Side-chain substitutions in a minibinder against a nucleotidyl transferase domain

The target is a polymerase nucleotidyl transferase domain-containing protein from the Bacteroidota/Chlorobiota group: MLLVEIAVDITGKIKDFVSELEKQNLHVEQVFLFGSYAKGTFNEWSDIDIAVVSNDFCGIRLFDKEKMIKAIAAIDFSLSPLPFRPEDFDESNLFVKEILETGIRII

The starting binder has 71 residues: MSEEIIERIREAIRQPNLGRKVEWLLMLVNYMEPADALEILEDMLEHVRDEEDRADIRRSYARQRVRLAAQ

This is the structural model for those sequences.
Amino acid sequence: MLLVEIAVDITGKIKDFVSELEKQNLHVEQVFLFGSYAKGTFNEWSDIDIAVVSNDFCGIRLFDKEKMIKAIAAIDFSLSPLPFRPEDFDESNLFVKEILETGIRII
Amino acid sequence: MSEEIIERIREAIRQPNLGRKVEWLLMLVNYMEPADALEILEDMLEHVRDEEDRADIRRSYARQRVRLAAQ
Repeated sequence: MLLVEIAVDITGKIKDFVSELEKQNLHVEQVFLFGSYAKGTFNEWSDIDIAVVSNDFCGIRLFDKEKMIKAIAAIDFSLSPLPFRPEDFDESNLFVKEILETGIRII
Repeated sequence: MSEEIIERIREAIRQPNLGRKVEWLLMLVNYMEPADALEILEDMLEHVRDEEDRADIRRSYARQRVRLAAQ
């Protein structure tokens, strides 16, 4: 399967996941794909690493991850979302800077 | 929680990337009936090798036993 065909499939899964979060009243402002799928180094068992930006996150990672677990279960267990509040998703955070420089914006 | 989702969880447990999913699965079992959660946690213990993850699974198992007894 060509890399572009895989990218279309992964993008479709991410958009379905975001739609599921919106159904649960979690408004998604941005999504960035990062990790192996963004770098093209993925395999069959790789996680789909995404940064999810929303004002509906409270900034406590455990609570914010719990808000997304039902959507992961409904769409695809390969999804590995990492929650961010918008004020925390900027270049002052070195991890976020890497996502912004090397990731792929989907939403 | 639907039976289809539970079966997809059982399939995920048999996959080689299970270790990356342990945190998510430990959150998810709290949304199951405790009897189903106990079965899922037992399946995870058969496949998870990392000692810290195994300890987390055992703690979750104990919590689900309490949930079951409270019914």

The target site includes a helix bearing nonpolar Ile69, Ile72 and Ala73 beside charged Lys65, Glu66 and Lys70, and loops that supply Trp45, Asp47 and Phe77. The binder meets it with helices 1 and 2 and the loop between them. All structures and binding outcomes here are computed, not measured. Each round alters the template, meaning the best design so far.

1. V66A improves predicted affinity over the starting design and enters the template. Neither valine nor alanine at this position in binder helix 4 keeps contact with the target, so the interface does not explain the gain.

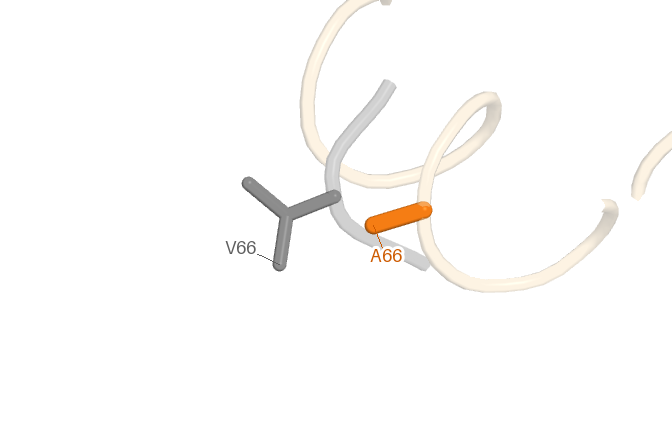
V66A, with the old side chain gray and the new one orange; target residues, blue in other close-ups, are too distant to appear. Each close-up shows one of several predicted models, with close polar atoms joined by dashes; the discussion ignores those that don't recur across predictions.

2. Checked in silico, E23K looks like a downgrade. Glu23 in binder helix 2 forms salt bridges with target Arg61 and Lys65, whereas lysine finds no lasting partner. Reversing the charge probably turns attraction into repulsion.

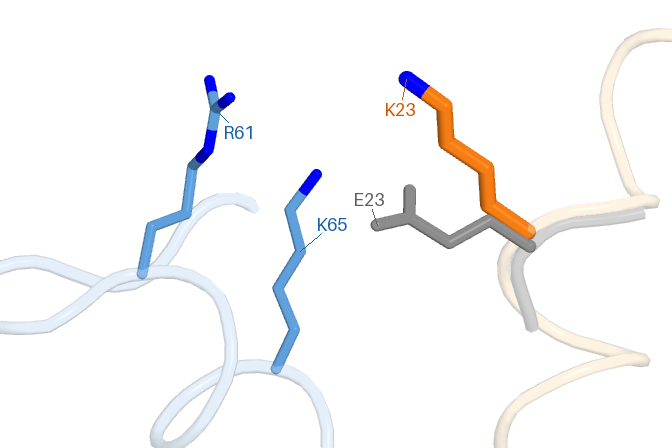
E23K beside target Arg61 and Lys65.

3. If I9F is made, binding is expected to be poorer. Both side chains reach from binder helix 1 to target Phe77. Two aromatic rings can pair well, but here the larger residue may crowd the space that Phe77 occupies.

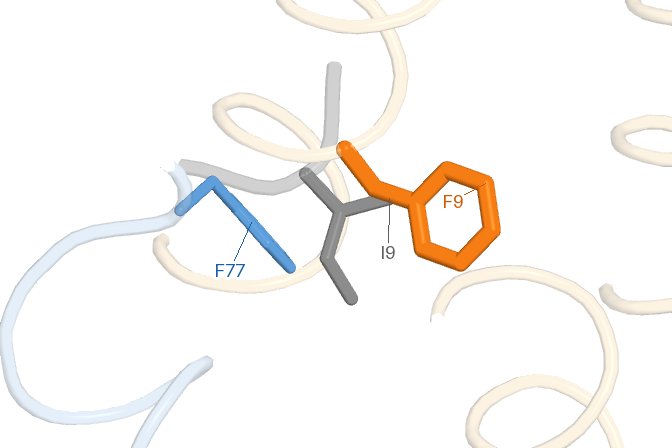
I9F beside target Phe77.

4. The variant with W24Q and Y31H, set against the template, is a stronger predicted binder, and both helix 2 substitutions are kept. Gln24 retains tryptophan's contacts with target Ile69 and Ile72, gives up Lys65 and Pro81, and adds a hydrogen bond to the Leu79 backbone. His31, like tyrosine, hydrogen-bonds to target Glu66 and rests against Lys70, while binder Met27 gains contact with target Ile69. The new backbone bond may help, but neither substitution can be credited alone.

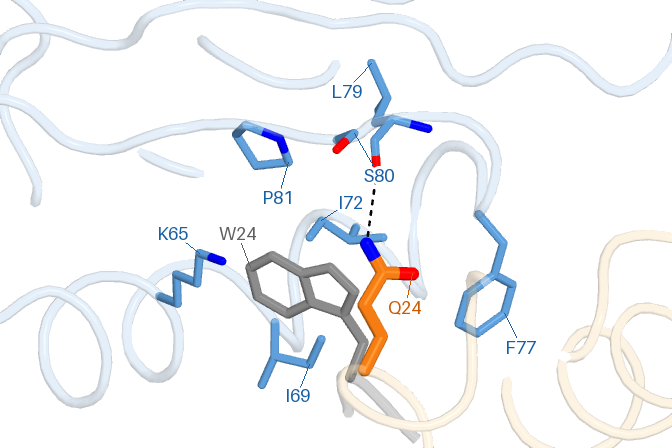
W24Q among target residues including Lys65, Ile69, Ile72, Leu79 and Pro81.

5. The K21Y variant shows much poorer predicted binding. Lys21 in binder helix 2 forms a salt bridge with target Asp47 and a hydrogen bond to the Phe77 backbone; uncharged tyrosine merely lies against Phe77. Binder Gln15, Glu23 and Gln24 also lose target Trp45, Lys65 and Ile72, respectively, although binder Leu28 gains target Lys70. Removing one polar anchor seems to shift the whole interface.

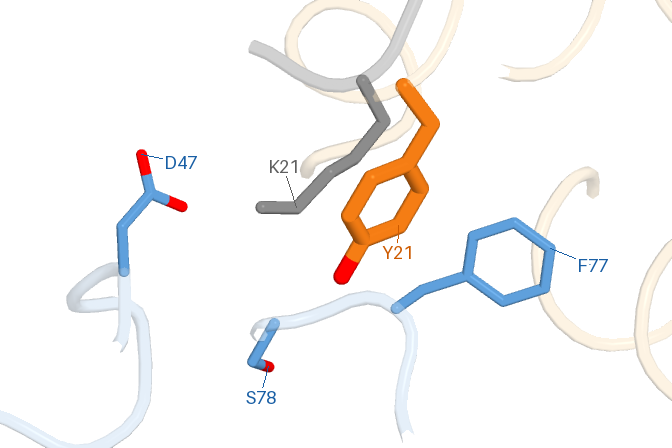
K21Y with target Asp47, Phe77 and Ser78.

6. For R8S with L25I, predicted affinity declines from the template. In binder helix 1, Ser8 hydrogen-bonds to the backbone of target Ala73, where arginine bonds to that of Ala74. In helix 2, Ile25 preserves leucine's contact with target Phe77. Serine's short reach or isoleucine's branching close to the helical backbone could be responsible.

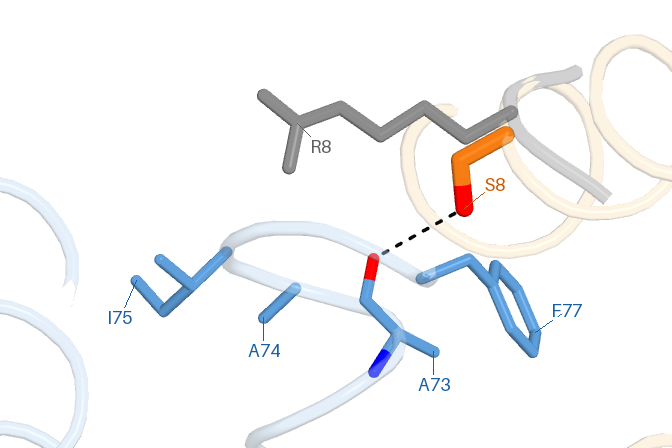
R8S with target Ala73, Ala74, Ile75 and Phe77.

7. In silico, M27K looks like a severe downgrade. Met27 in binder helix 2 lies across target Lys65, Glu66 and Ile69, and the lysine variant cannot be placed reliably on the target. A plausible cause is the cost of burying a positive charge beside target Lys65 and nonpolar Ile69.

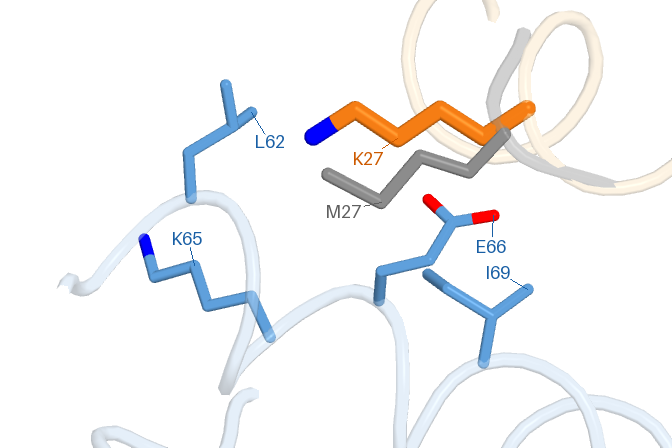
M27K with target Leu62, Lys65, Glu66 and Ile69.

8. If I9A is made, binding is predicted to be better, so Ala9 joins the template. Alanine still touches target Phe77, and binder Ile5 now reaches target Ala73. Taken with the decline for phenylalanine, this suggests that a small residue lets helix 1 settle closer to the target.

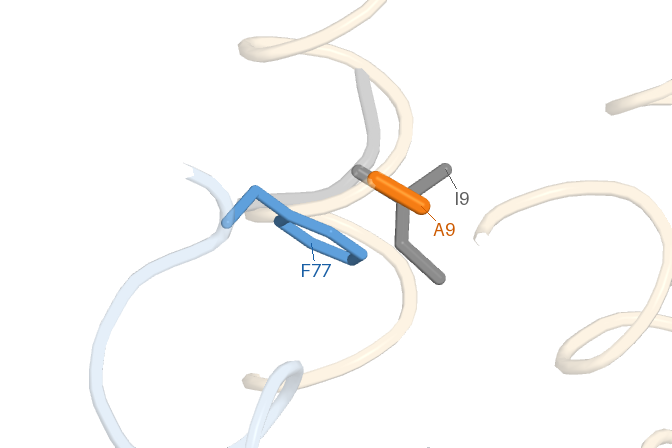
I9A beside target Phe77.

9. The variant with N17Y and L25P is a far weaker predicted binder than the template. Asn17 in the binder loop touches target Trp45 and hydrogen-bonds to its backbone; tyrosine sustains neither interaction. Pro25 only grazes target Phe77, which loses contact with binder Lys21 and gains it with Gln24. Proline also lacks the amide hydrogen that a helix needs, so either substitution could do the damage.

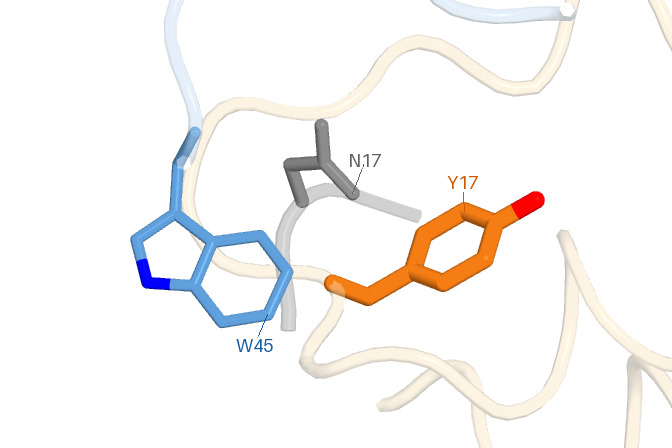
N17Y beside target Trp45.

10. The variant with Q24W and A66V, restoring two starting residues, shows poorer modelled binding. Trp24 recovers target Lys65 and Pro81 but forfeits the bond to the Leu79 backbone, while Val66 stays clear of the target. Because round 1 already favors alanine at binder position 66, the decline cannot be pinned on tryptophan.

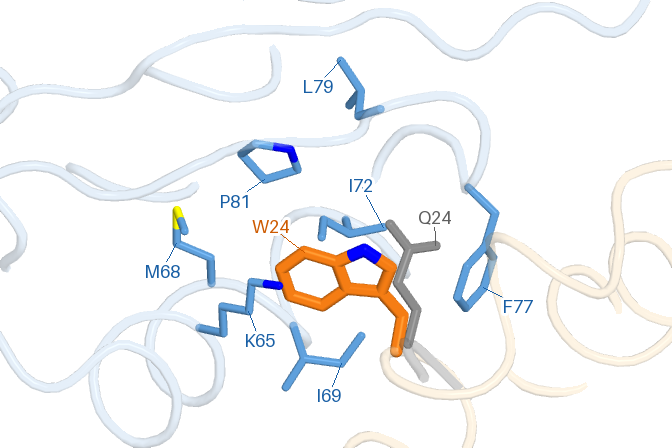
Q24W among target residues including Lys65, Ile69, Ile72, Leu79 and Pro81.

11. For Q24R, predicted affinity hardly departs from that of the template, which keeps Gln24. Arginine preserves glutamine's contacts, adds a salt bridge with target Asp47, and both touches Phe77 and bonds to its backbone. The cost of stripping water from a long, charged side chain and holding it still may offset these additions.

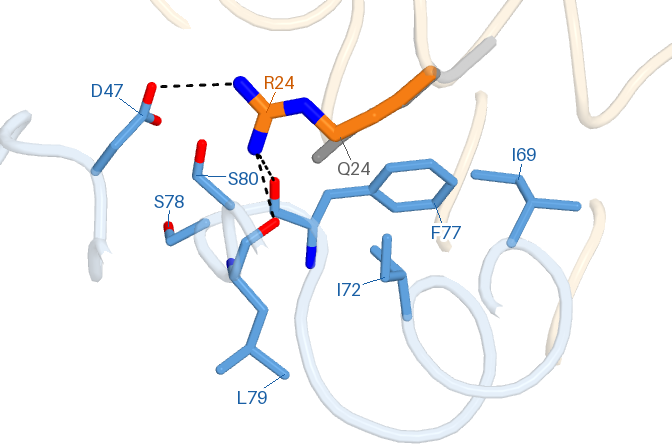
Q24R with target Asp47, Ile69, Ile72 and Phe77 through Ser80.

12. Checked computationally, A12S with Q15I looks like a large downgrade. Ser12 in binder helix 1 still meets target Phe77, and Ile15 in the loop still meets target Trp45, but binder Asn17 no longer rests against that tryptophan. A hydroxyl may suit the phenyl ring poorly, or isoleucine may distort the loop; this round cannot separate the two.

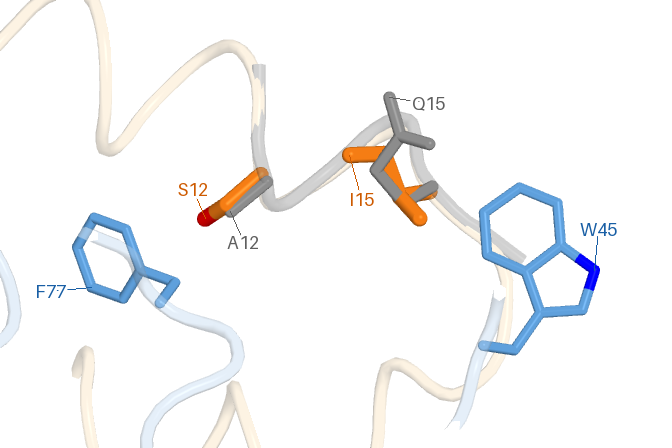
A12S and Q15I with target Trp45 and Phe77.

13. If L68K is made, binding is expected to be far poorer. Leu68 in binder helix 4 has no persistent contact with the target, yet the variant yields no dependable model of the complex. The contacts offer no explanation, though the leucine may support the binder's own fold.

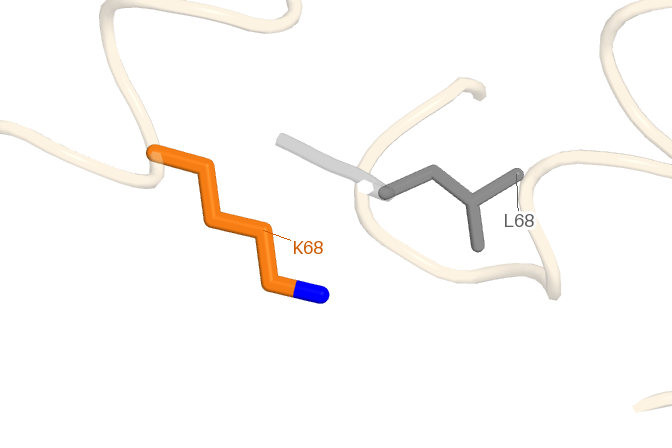
L68K laid onto the template's pose, with no target residue near enough to draw.

14. The E39D variant, set against the template, is a roughly equivalent predicted binder and is not retained. Neither residue engages the target from binder helix 3, and shortening the side chain preserves its charge.

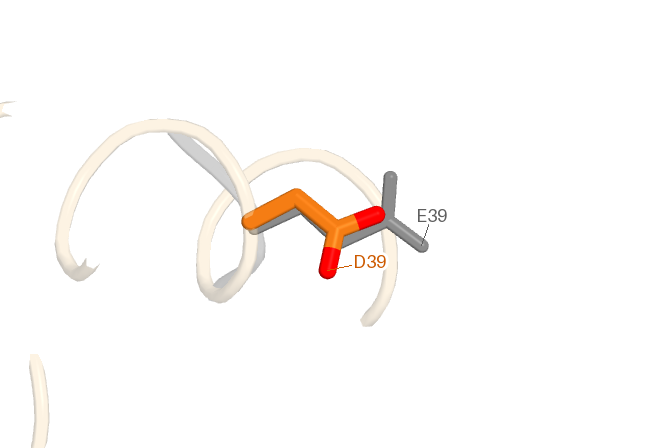
E39D, with no target residue near enough to draw.

15. The variant with Q24R and V48A shows better predicted binding and becomes the template. Arg24 keeps the contacts with target Ile69, Ile72 and Leu79, and again adds the Asp47 salt bridge and the Phe77 backbone bond. Binder loop position 48 stays off the target with either residue. Since Q24R alone is neutral, the gain appears to need V48A, by itself or together with arginine, for reasons the contacts do not reveal.

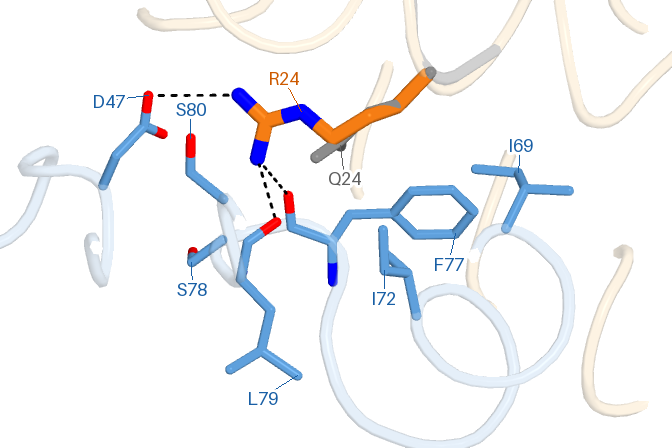
Q24R among target residues including Asp47, Ile69, Ile72, Phe77 and Leu79.

16. For N17K, predicted affinity falls below that of the template. Lysine only brushes target Trp45 and lacks asparagine's bond to its backbone. Binder Ile5 and Arg8 lose target Ala73 and Phe77, respectively, while binder Arg24 gains target Ser80. As with tyrosine in round 9, the longer side chain seems unable to reproduce the fit of the short amide.

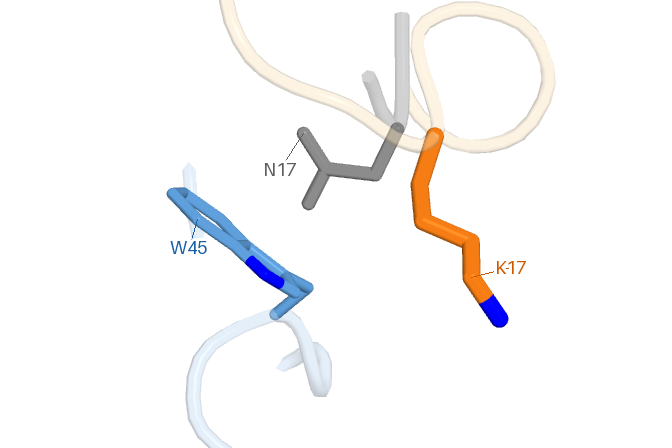
N17K beside target Trp45.

17. In silico, R8L looks like a step down. Arg8 hydrogen-bonds to the backbone of target Ala73 and Ala74 and lies against Phe77. Leucine makes only glancing contact with Ala73 and Phe77, and binder Ile5 loses target Ala73. Together with round 6, this suggests that the position needs both length and hydrogen-bond donors.

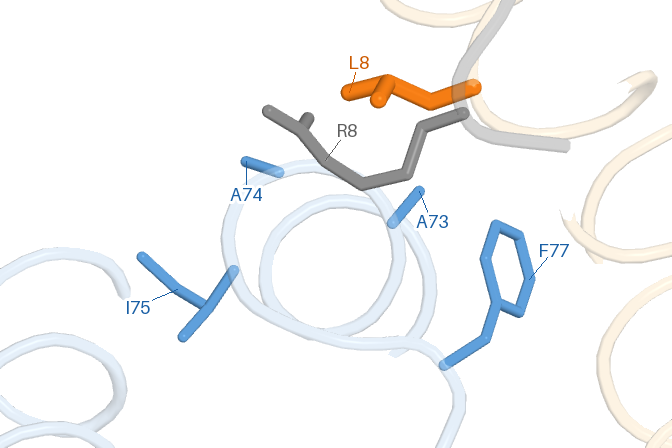
R8L with target Ala73, Ala74, Ile75 and Phe77.

18. If R24W and D56A are made, binding is expected to be comparable, and the template stands. Trp24 keeps target Ile69 and Ile72 but trades arginine's salt bridge and backbone bonds for contact with Lys65 and Pro81. Position 56 in binder helix 4 holds no target contact before or after. Broader nonpolar contact may replace the polar bonds, although D56A could mask a difference.

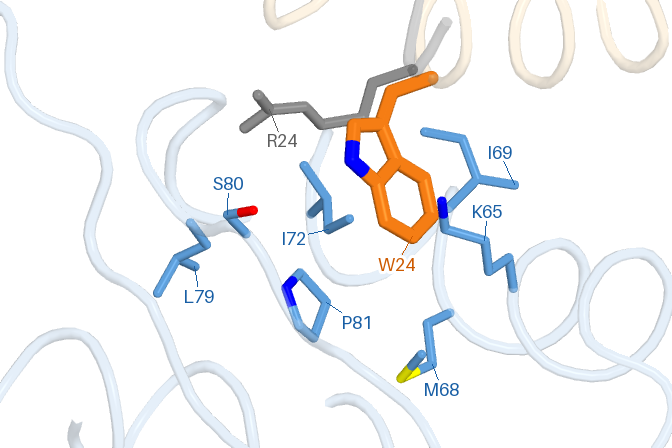
R24W among target residues including Lys65, Ile69, Ile72, Leu79 and Pro81.

The best design is the template from round 15, which carries I9A, W24R, Y31H, V48A and V66A relative to the start. It is predicted to bind far better than the starting design, through a confidently modelled interface.

Its sequence is: MSEEIIERAREAIRQPNLGRKVERLLMLVNHMEPADALEILEDMLEHARDEEDRADIRRSYARQRARLAAQ

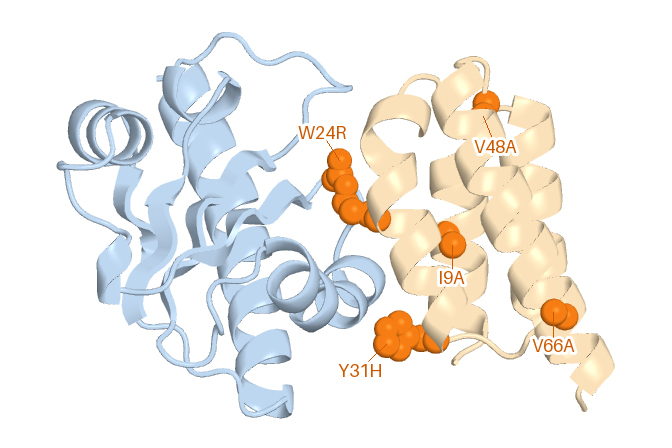
The final complex, with the target pale blue, the binder pale orange and side chains that differ from the start as orange spheres.

The predictions favor a binder that surrounds target Phe77 with small residues on helix 1, Ala9 and Ala12, and with Lys21, Leu25 and Leu28 on helix 2, while nonpolar Met27 covers target Ile69. Polar anchors border this patch: binder Arg8 bonds to the target backbone at Ala73 and Ala74, and binder Asn17, Glu23 and His31 engage target Trp45, Lys65 and Glu66, respectively. Binder position 24 is more tolerant, since glutamine, arginine and tryptophan all cover target Ile69 and Ile72, with arginine also reaching Asp47.

In the binder, the predictions disfavor bulk at position 9, tyrosine at 21, positive charge at 23 or 27, and loss of the backbone bonds from 8 and 17. Proline at 25 and the pairing of Ser12 with Ile15 are also suspect, though seen only in double substitutions. Away from the interface, the predictions favor alanine at 66 and leucine over lysine at 68.